The target is a prophage regulatory protein from Hyphomicrobiales.

Target sequence: MTQRCTSEDSVILIAAKEVSRLTSLSRTQIDRYRMDGRFPVPVVLGGKRMAFVKAEVIAWIEDRIANHRKKT

Starting nanobody, numbered sequentially along the chain: QVQLVETGGGLVQPGGSLRLSCTASGFTNKYYYMNWVRQAPGKGLEWLSLISPDGNEISYADSVKGRFTISRDNAKNTLYLQMNSLQPDDTAVYFCARSWGGGIRDRLRGLTHWGQGTQVTVSS

Backbone model:
């Protein structure tokens, strides 16, 4: 079967360090945004370990690009 | 480009029911928490309910718990609010709004885009 998509392609989890790299936000800024409901909610992996869904973080970035550009 | 449009408001008698809809366009609804908020005449904004992107986290304000039910259909980019046992003090403009998360301390702070609102009037 020639597949056009697979389930592995649709879900990738990334750690907070990678989220910081992708967004250019510090860990502190990410935490503030999360607590205010302004950033995607991480997935708990066990204990204190958390990860973010990459697609959600990318959608957040795209929203910033589309709707939050600085006006000149 | 991002739009949220509420429908389903109207005039209803006390004890009656209404179902509100909120249709989203210009974004993929499945990444967002969706929220209902209302504003009664001469009053501030009152957060009512939220539902997570996958539908597994739902919360209600005490004022509507047990009477209102939030749901979503991500395939149709549509959010619903079933309102039962309506009373005159439920009269308000009802808004849908999106957020990236639930906003535990302040339910309103994270709301980034709002619909225009739909009027619900409960009167005999």
């Amino acid at each position: 079967m020639t597949q056009r998509c697979t389930s592995e392609d649709s879900v990738i989890l990334i750690a907070a360090k990678e989220v910081s790299r992708l967004t250019s936000l510090s860990r502190t800024q990410i935490d503030r945004y999360r607590m205010d409901g302004r950033f995607p909610v991480p997935v708990v992996l066990g204990g204190k370990r958390m990860a973010f869904v990459k697609a959600e973080v990318i959608a957040w970035i795209e929203d910033r690009i589309a709707n939050h550009r600085k006006k000149t | 480009q991002v739009q949220l449009v509420e429908t389903g408001g109207g005039l209803v008698q006390p004890g009656g029911s209404l179902r509100l809809s909120c249709t989203a366009s210009g974004f993929t609804n499945k990444y967002y928490y969706m929220n209902w908020v209302r504003q009664a005449p001469g009053k501030g904004l009152e957060w009512l309910s939220l539902i997570s992107p996958d539908g597994n986290e739902i919360s209600y304000a005490d004022s509507v718990k047990g009477r209102f039910t939030i749901s979503r259909d991500n395939a149709k980019n549509t959010l619903y609010l079933q309102m039962n046992s309506l009373q005159p003090d439920d009269t308000a403009v009802y808004f849908c709004a999106r957020s990236w998360g639930g906003g535990i301390r302040d339910r309103l702070r994270g709301l980034t885009h709002w619909g225009q609102g739909t009027q619900v009037t409960v009167s005999s």

The structures and every shift in binding described here are computed predictions, and none has been checked by measurement.

The first candidate is Y33L, in the binder's CDR1, where the tyrosine rests against V41 in a target loop. The variant's predicted interaction loses strength against the starting design. It has no reliable placement on the target, so I can only infer that leucine covers the valine less well than a broad aromatic ring. The starting sequence remains the working design.

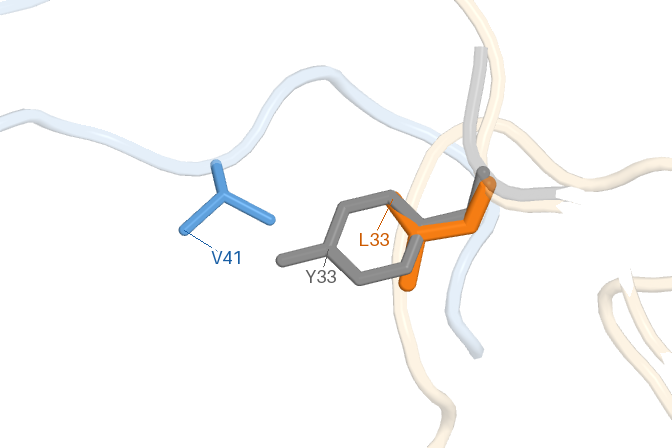
Y33L beside target V41, with the old side chain in gray, the new one in orange and the target in blue. Dashes in these pictures mark polar contacts in a single prediction; a bond that most other predictions lack is treated as absent in the text.

G103P changes a CDR3 glycine that grazes target M35, D36 and G37. Its computed effect on binding is a large reduction, and the complex no longer settles into a clear arrangement. Proline adds bulk and restricts the backbone, and either could upset a loop passing this close to the target.

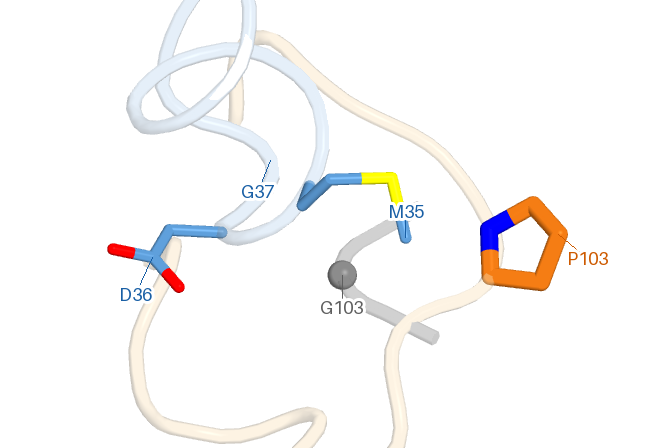
G103P laid onto the earlier design's pose, near target M35, D36 and G37.

Y33W alters the binder at the tyrosine lying against target V41. The modelled grip stays about as it was, and tyrosine is retained. Tryptophan also covers V41, while elsewhere binder R105 gains a backbone hydrogen bond with target M35 and binder R109 meets target R38. These additions bring no evident benefit.

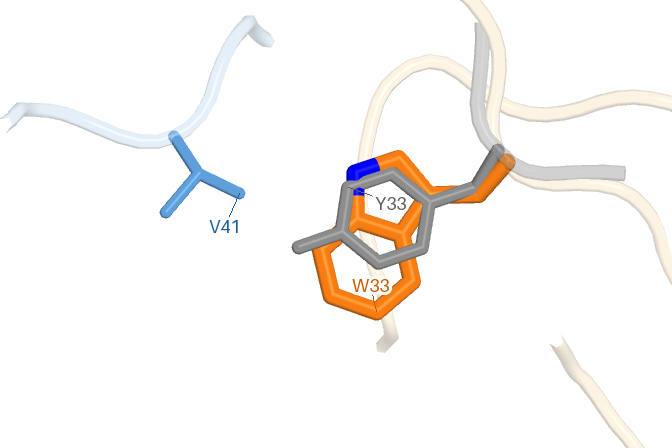
Y33W next to target V41.

W100V replaces a CDR3 tryptophan that nestles between the target's loop residues R38, F39 and P40 and its helical residues A59, W60 and D63, with a main-chain hydrogen bond to G37. Predicted binding seems far weaker than for the working design, and no dependable bound structure emerges. A short, branched valine probably cannot span the surface that the indole covers.

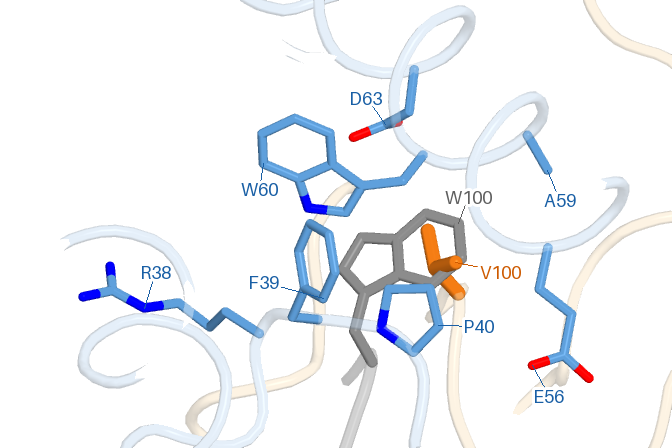
W100V among target R38, F39, P40, E56, A59, W60 and D63.

Next door, G101F puts a ring on a glycine whose backbone hydrogen-bonds to that of target G37. The computed interaction loses a great deal of strength, and the binder's position becomes uncertain. Two main chains this close together may leave little room for a side chain.

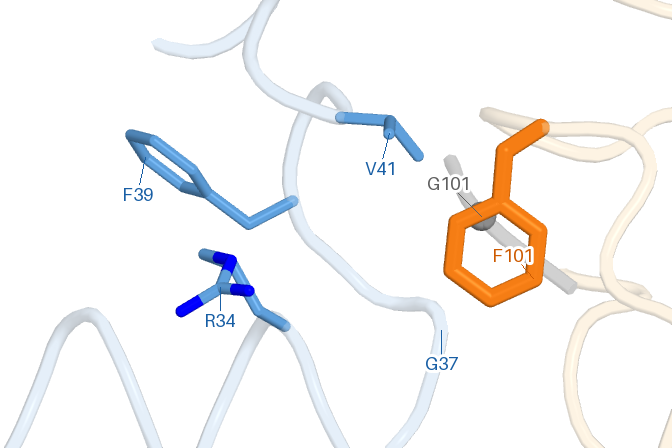
G101F with target R34, G37, F39 and V41.

R107G removes a CDR3 arginine that has no lasting contact with the target. Judged against the working design, the predicted effect is a reduction in binding, with no well-defined complex. The contacts do not explain this, though an extra glycine might make the loop too mobile.

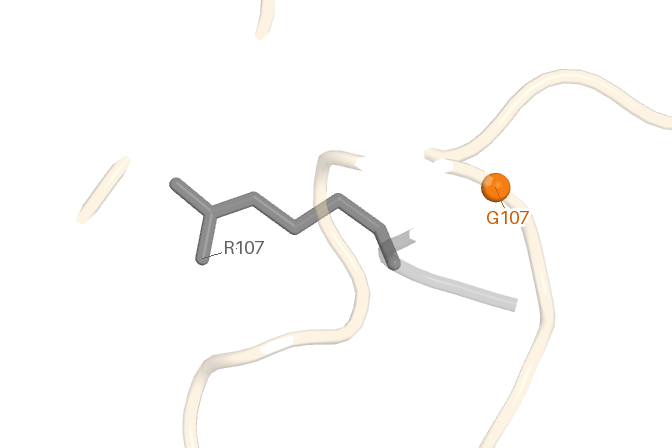
R107G laid onto the earlier design's pose, with no target residue close enough to draw.

G101A adds a methyl group to the binder glycine that pairs with the backbone of target G37. The expected grip is greatly loosened, and the variant cannot be placed with any certainty. Since alanine and phenylalanine both cost so much, I suspect this position needs either the small size of glycine or the backbone angles it allows.

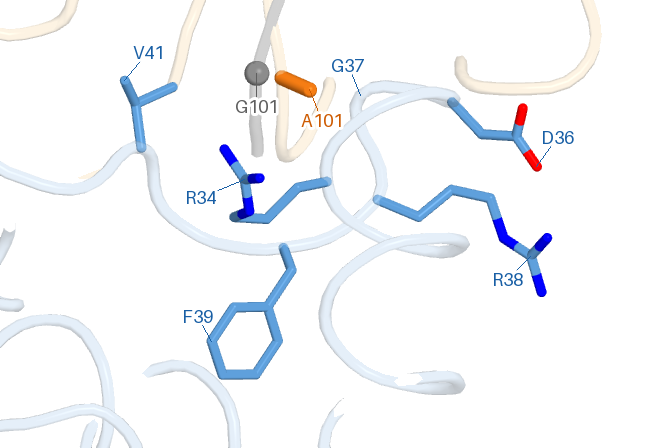
G101A laid onto the earlier design's pose, amid target R34, D36, G37, R38, F39 and V41.

G102P changes the next CDR3 glycine, which only brushes target G37. Predicted binding strength seems higher than for the working design, so the mutation is carried forward. The proline makes just glancing contact with target G37 and V41, which suggests that it helps mainly by holding the loop in a shape suited to binding.

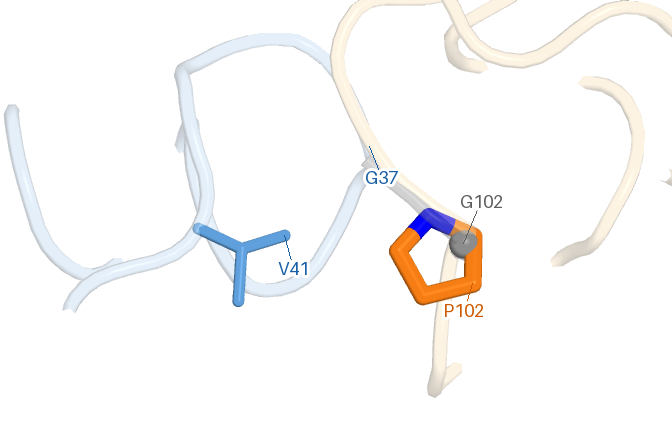
G102P near target G37 and V41.

With P102 in place, Y33W again enlarges the ring that lies on target V41. The modelled interaction keeps roughly the strength of the working design, and Y33 stays. Tryptophan makes the same contact, so a tyrosine ring is probably enough for this small hydrophobic patch.

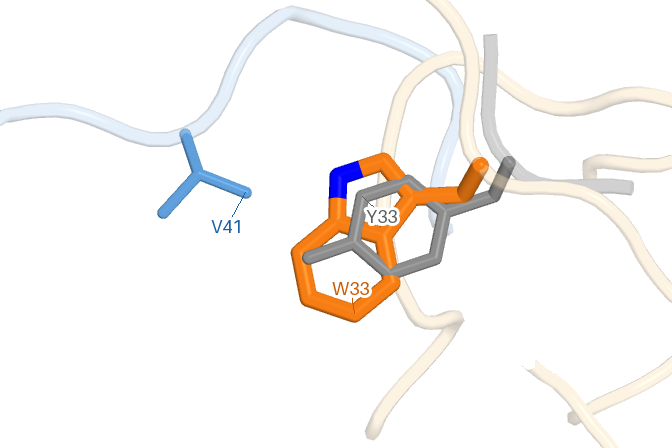
Y33W alongside target V41.

G103Y introduces an aromatic side chain at the binder glycine skimming target M35, D36 and G37. The computed effect is a large reduction in binding, leaving no trustworthy geometry to inspect. Tyrosine restricts the backbone far less than proline, so crowding, or the loss of glycine's conformational freedom, may be the shared problem.

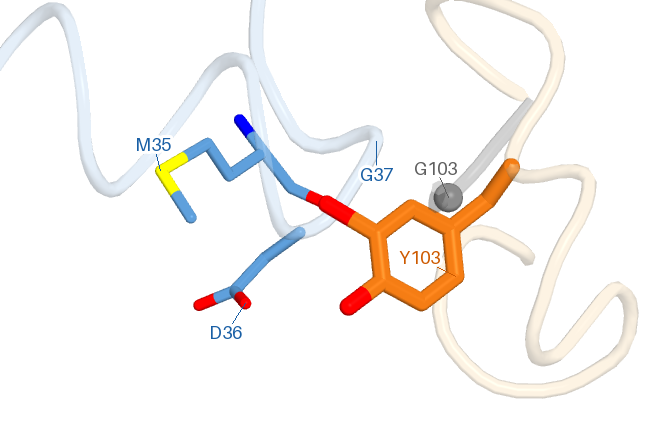
G103Y beside target M35, D36 and G37.

I104P alters a CDR3 isoleucine that, in the working design, leans on target M35 and shares a backbone hydrogen bond with it. The predicted grip is essentially unchanged, and isoleucine is kept. Proline, which has no amide hydrogen, preserves the packing but lacks the hydrogen bond, while binder R109 picks up contact with target R38. That contact or a stiffer loop may offset the loss.

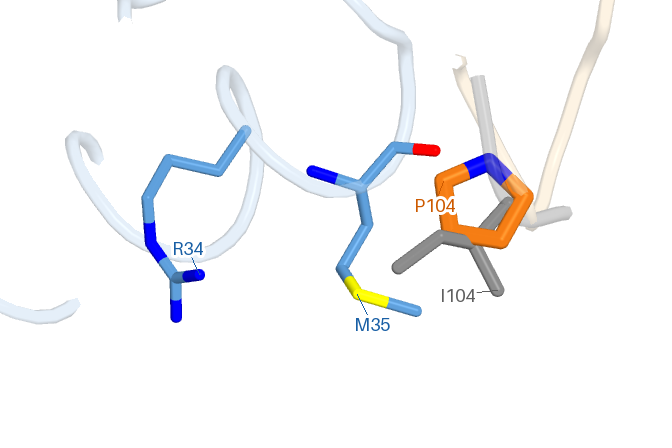
I104P with target R34 and M35.

T112D places an acid late in CDR3, where the threonine makes no persistent contact with the target. Computed binding seems stronger than for the working design, and D112 joins P102. The aspartate sits near target D63, a like charge, and binder H113 loses its contact with target N67, so the contacts do not account for the gain. One possibility is that D112 helps orient binder R98, the salt-bridge partner of D63, but that is conjecture.

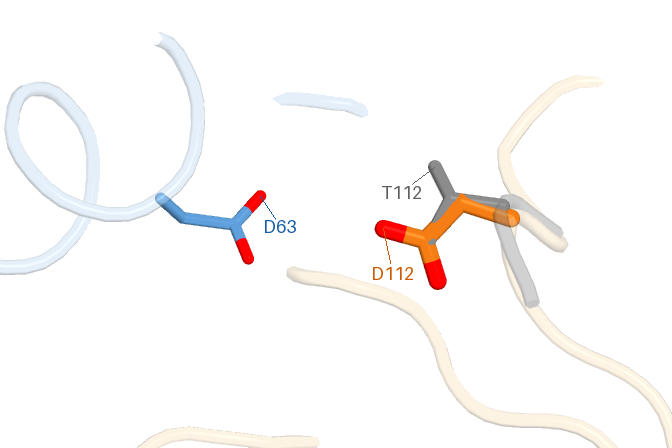
T112D near target D63.

W100L puts leucine in place of the tryptophan that bonds to the backbone of target G37 and lies against R38, F39, P40, A59, W60 and D63. The predicted interaction loses much of its strength, and no convincing bound arrangement remains. Taken with valine, this suggests that hydrophobicity alone is insufficient and that the site prefers a large, flat ring.

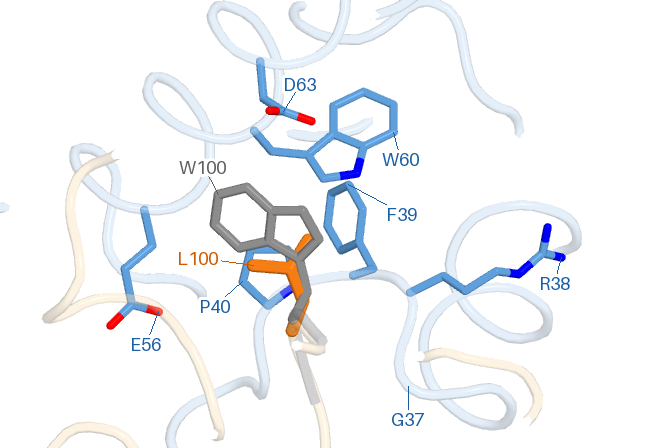
W100L among target G37, R38, F39, P40, E56, W60 and D63.

D112H exchanges the binder aspartate near target D63 for histidine. Against the working design, its modelled effect is a large reduction in binding, so D112 stays. Histidine makes only faint contact with D63. Relieving the apparent repulsion does not help, and since aspartate also outperforms threonine, a short acidic side chain may support the binder's own loop structure.

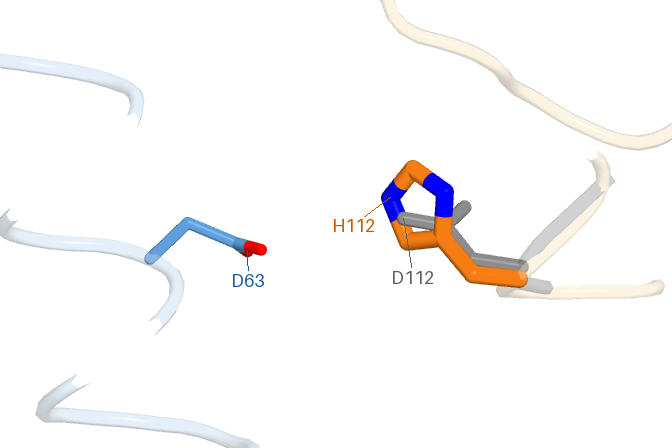
D112H beside target D63.

Y32F takes the hydroxyl off a CDR1 tyrosine that just reaches target D63. The predicted grip is tightened, and F32 enters the working design. The phenylalanine has no sustained contact with the target, so the benefit is presumably indirect. Perhaps the hydroxyl is awkward to accommodate near the acid, or the plain ring sits better within the binder.

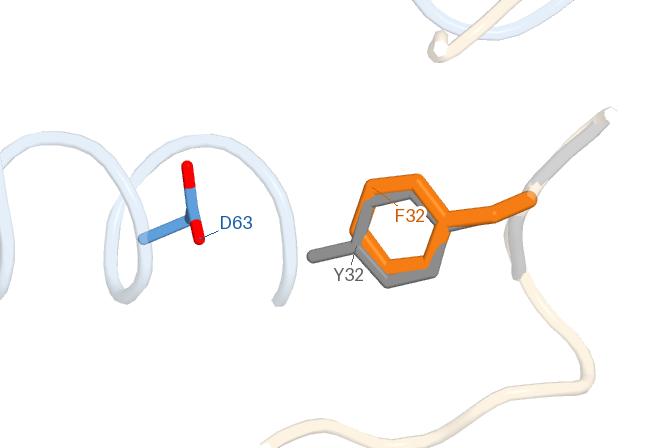
Y32F with target D63.

G103N gives a small polar side chain to the glycine that lightly contacts target M35, D36 and G37. Computed binding strength seems lower than for the working design. Asparagine lies against target D36 and hydrogen-bonds to its backbone, but the main-chain bond from binder R105 to target M35, present in the working design by now, is lost. The loop probably has to shift to accept a side chain, which would fit proline and tyrosine too.

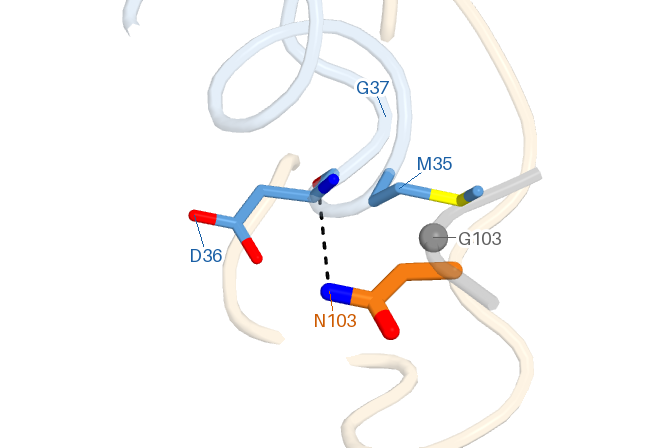
G103N near target M35, D36 and G37.

W100F substitutes a smaller aromatic for the tryptophan seated between the target's R38 to P40 loop segment and its A59, W60 and D63. The modelled interaction loses strength against the working design. Phenylalanine reaches the same residues and keeps the backbone bond to target G37, while binder Y31 trades target A59 for A55. A flat ring apparently preserves the arrangement better than valine or leucine, but fills the site less completely than indole.

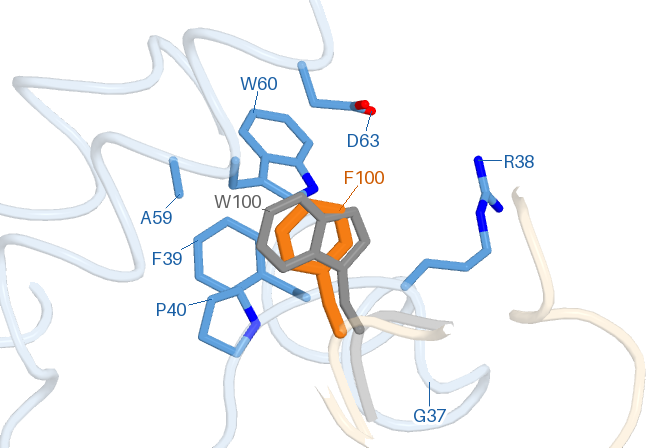
W100F among target G37, R38, F39, P40, A59, W60 and D63.

Y31L replaces the CDR1 tyrosine lying along E56 and A59 on a target helix. Its predicted effect on binding is about neutral, and tyrosine is retained. Leucine keeps only a light touch on A59, so the ring's packing here probably contributes little.

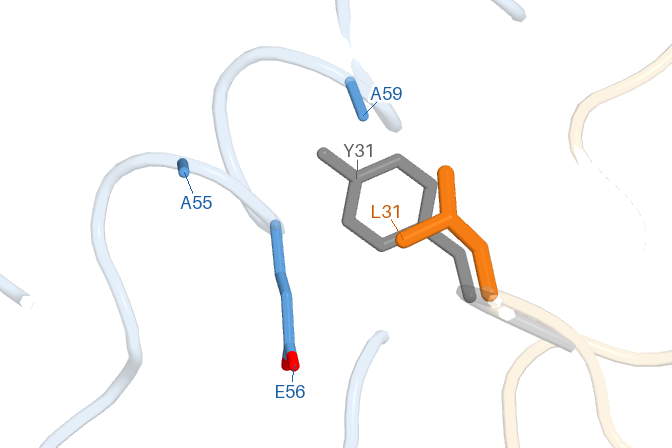
Y31L beside target A55, E56 and A59.

The best design overall is Y32F+G102P+T112D, which is predicted to bind far better than the starting nanobody and has a confidently modelled interface.

Final sequence: QVQLVETGGGLVQPGGSLRLSCTASGFTNKYFYMNWVRQAPGKGLEWLSLISPDGNEISYADSVKGRFTISRDNAKNTLYLQMNSLQPDDTAVYFCARSWGPGIRDRLRGLDHWGQGTQVTVSS

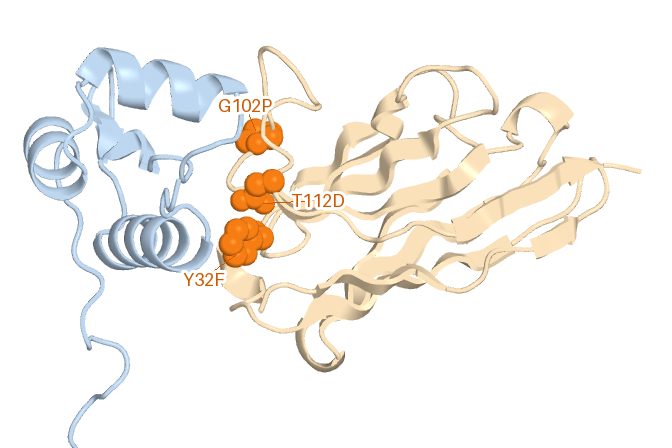
The whole final complex, with the target in pale blue, the binder in pale orange and the side chains that differ from the start as orange spheres.

The predictions favor a binder that seats W100 between the target's R38 to P40 loop segment and the helix bearing A59, W60 and D63. Phenylalanine is a poorer substitute, and valine and leucine are much poorer. Around this anchor, CDR3 binds main chain to main chain: binder W100 and G101 pair with target G37, I104 and R105 with target M35, and G110 with target D36. Binder R98 and R109 form salt bridges with target D63 and D36 respectively, and binder H113 again meets target N67 in the final model, although no candidate tests these three positions.

Within CDR3, the predictions favor keeping glycine at 101 and 103, where every replacement tried does harm, and avoiding glycine at 107. Proline is preferred at 102 and tolerated at 104, and aspartate is preferred to threonine or histidine at 112 despite the nearby target acid. In CDR1, they favor phenylalanine at 32 and an aromatic ring over leucine at 33, while 31 accepts tyrosine or leucine. None of the retained mutations adds substantial contact, so the likeliest lesson is to preserve the tryptophan anchor and the close backbone approach, and to seek gains in the residues that shape the loops around them.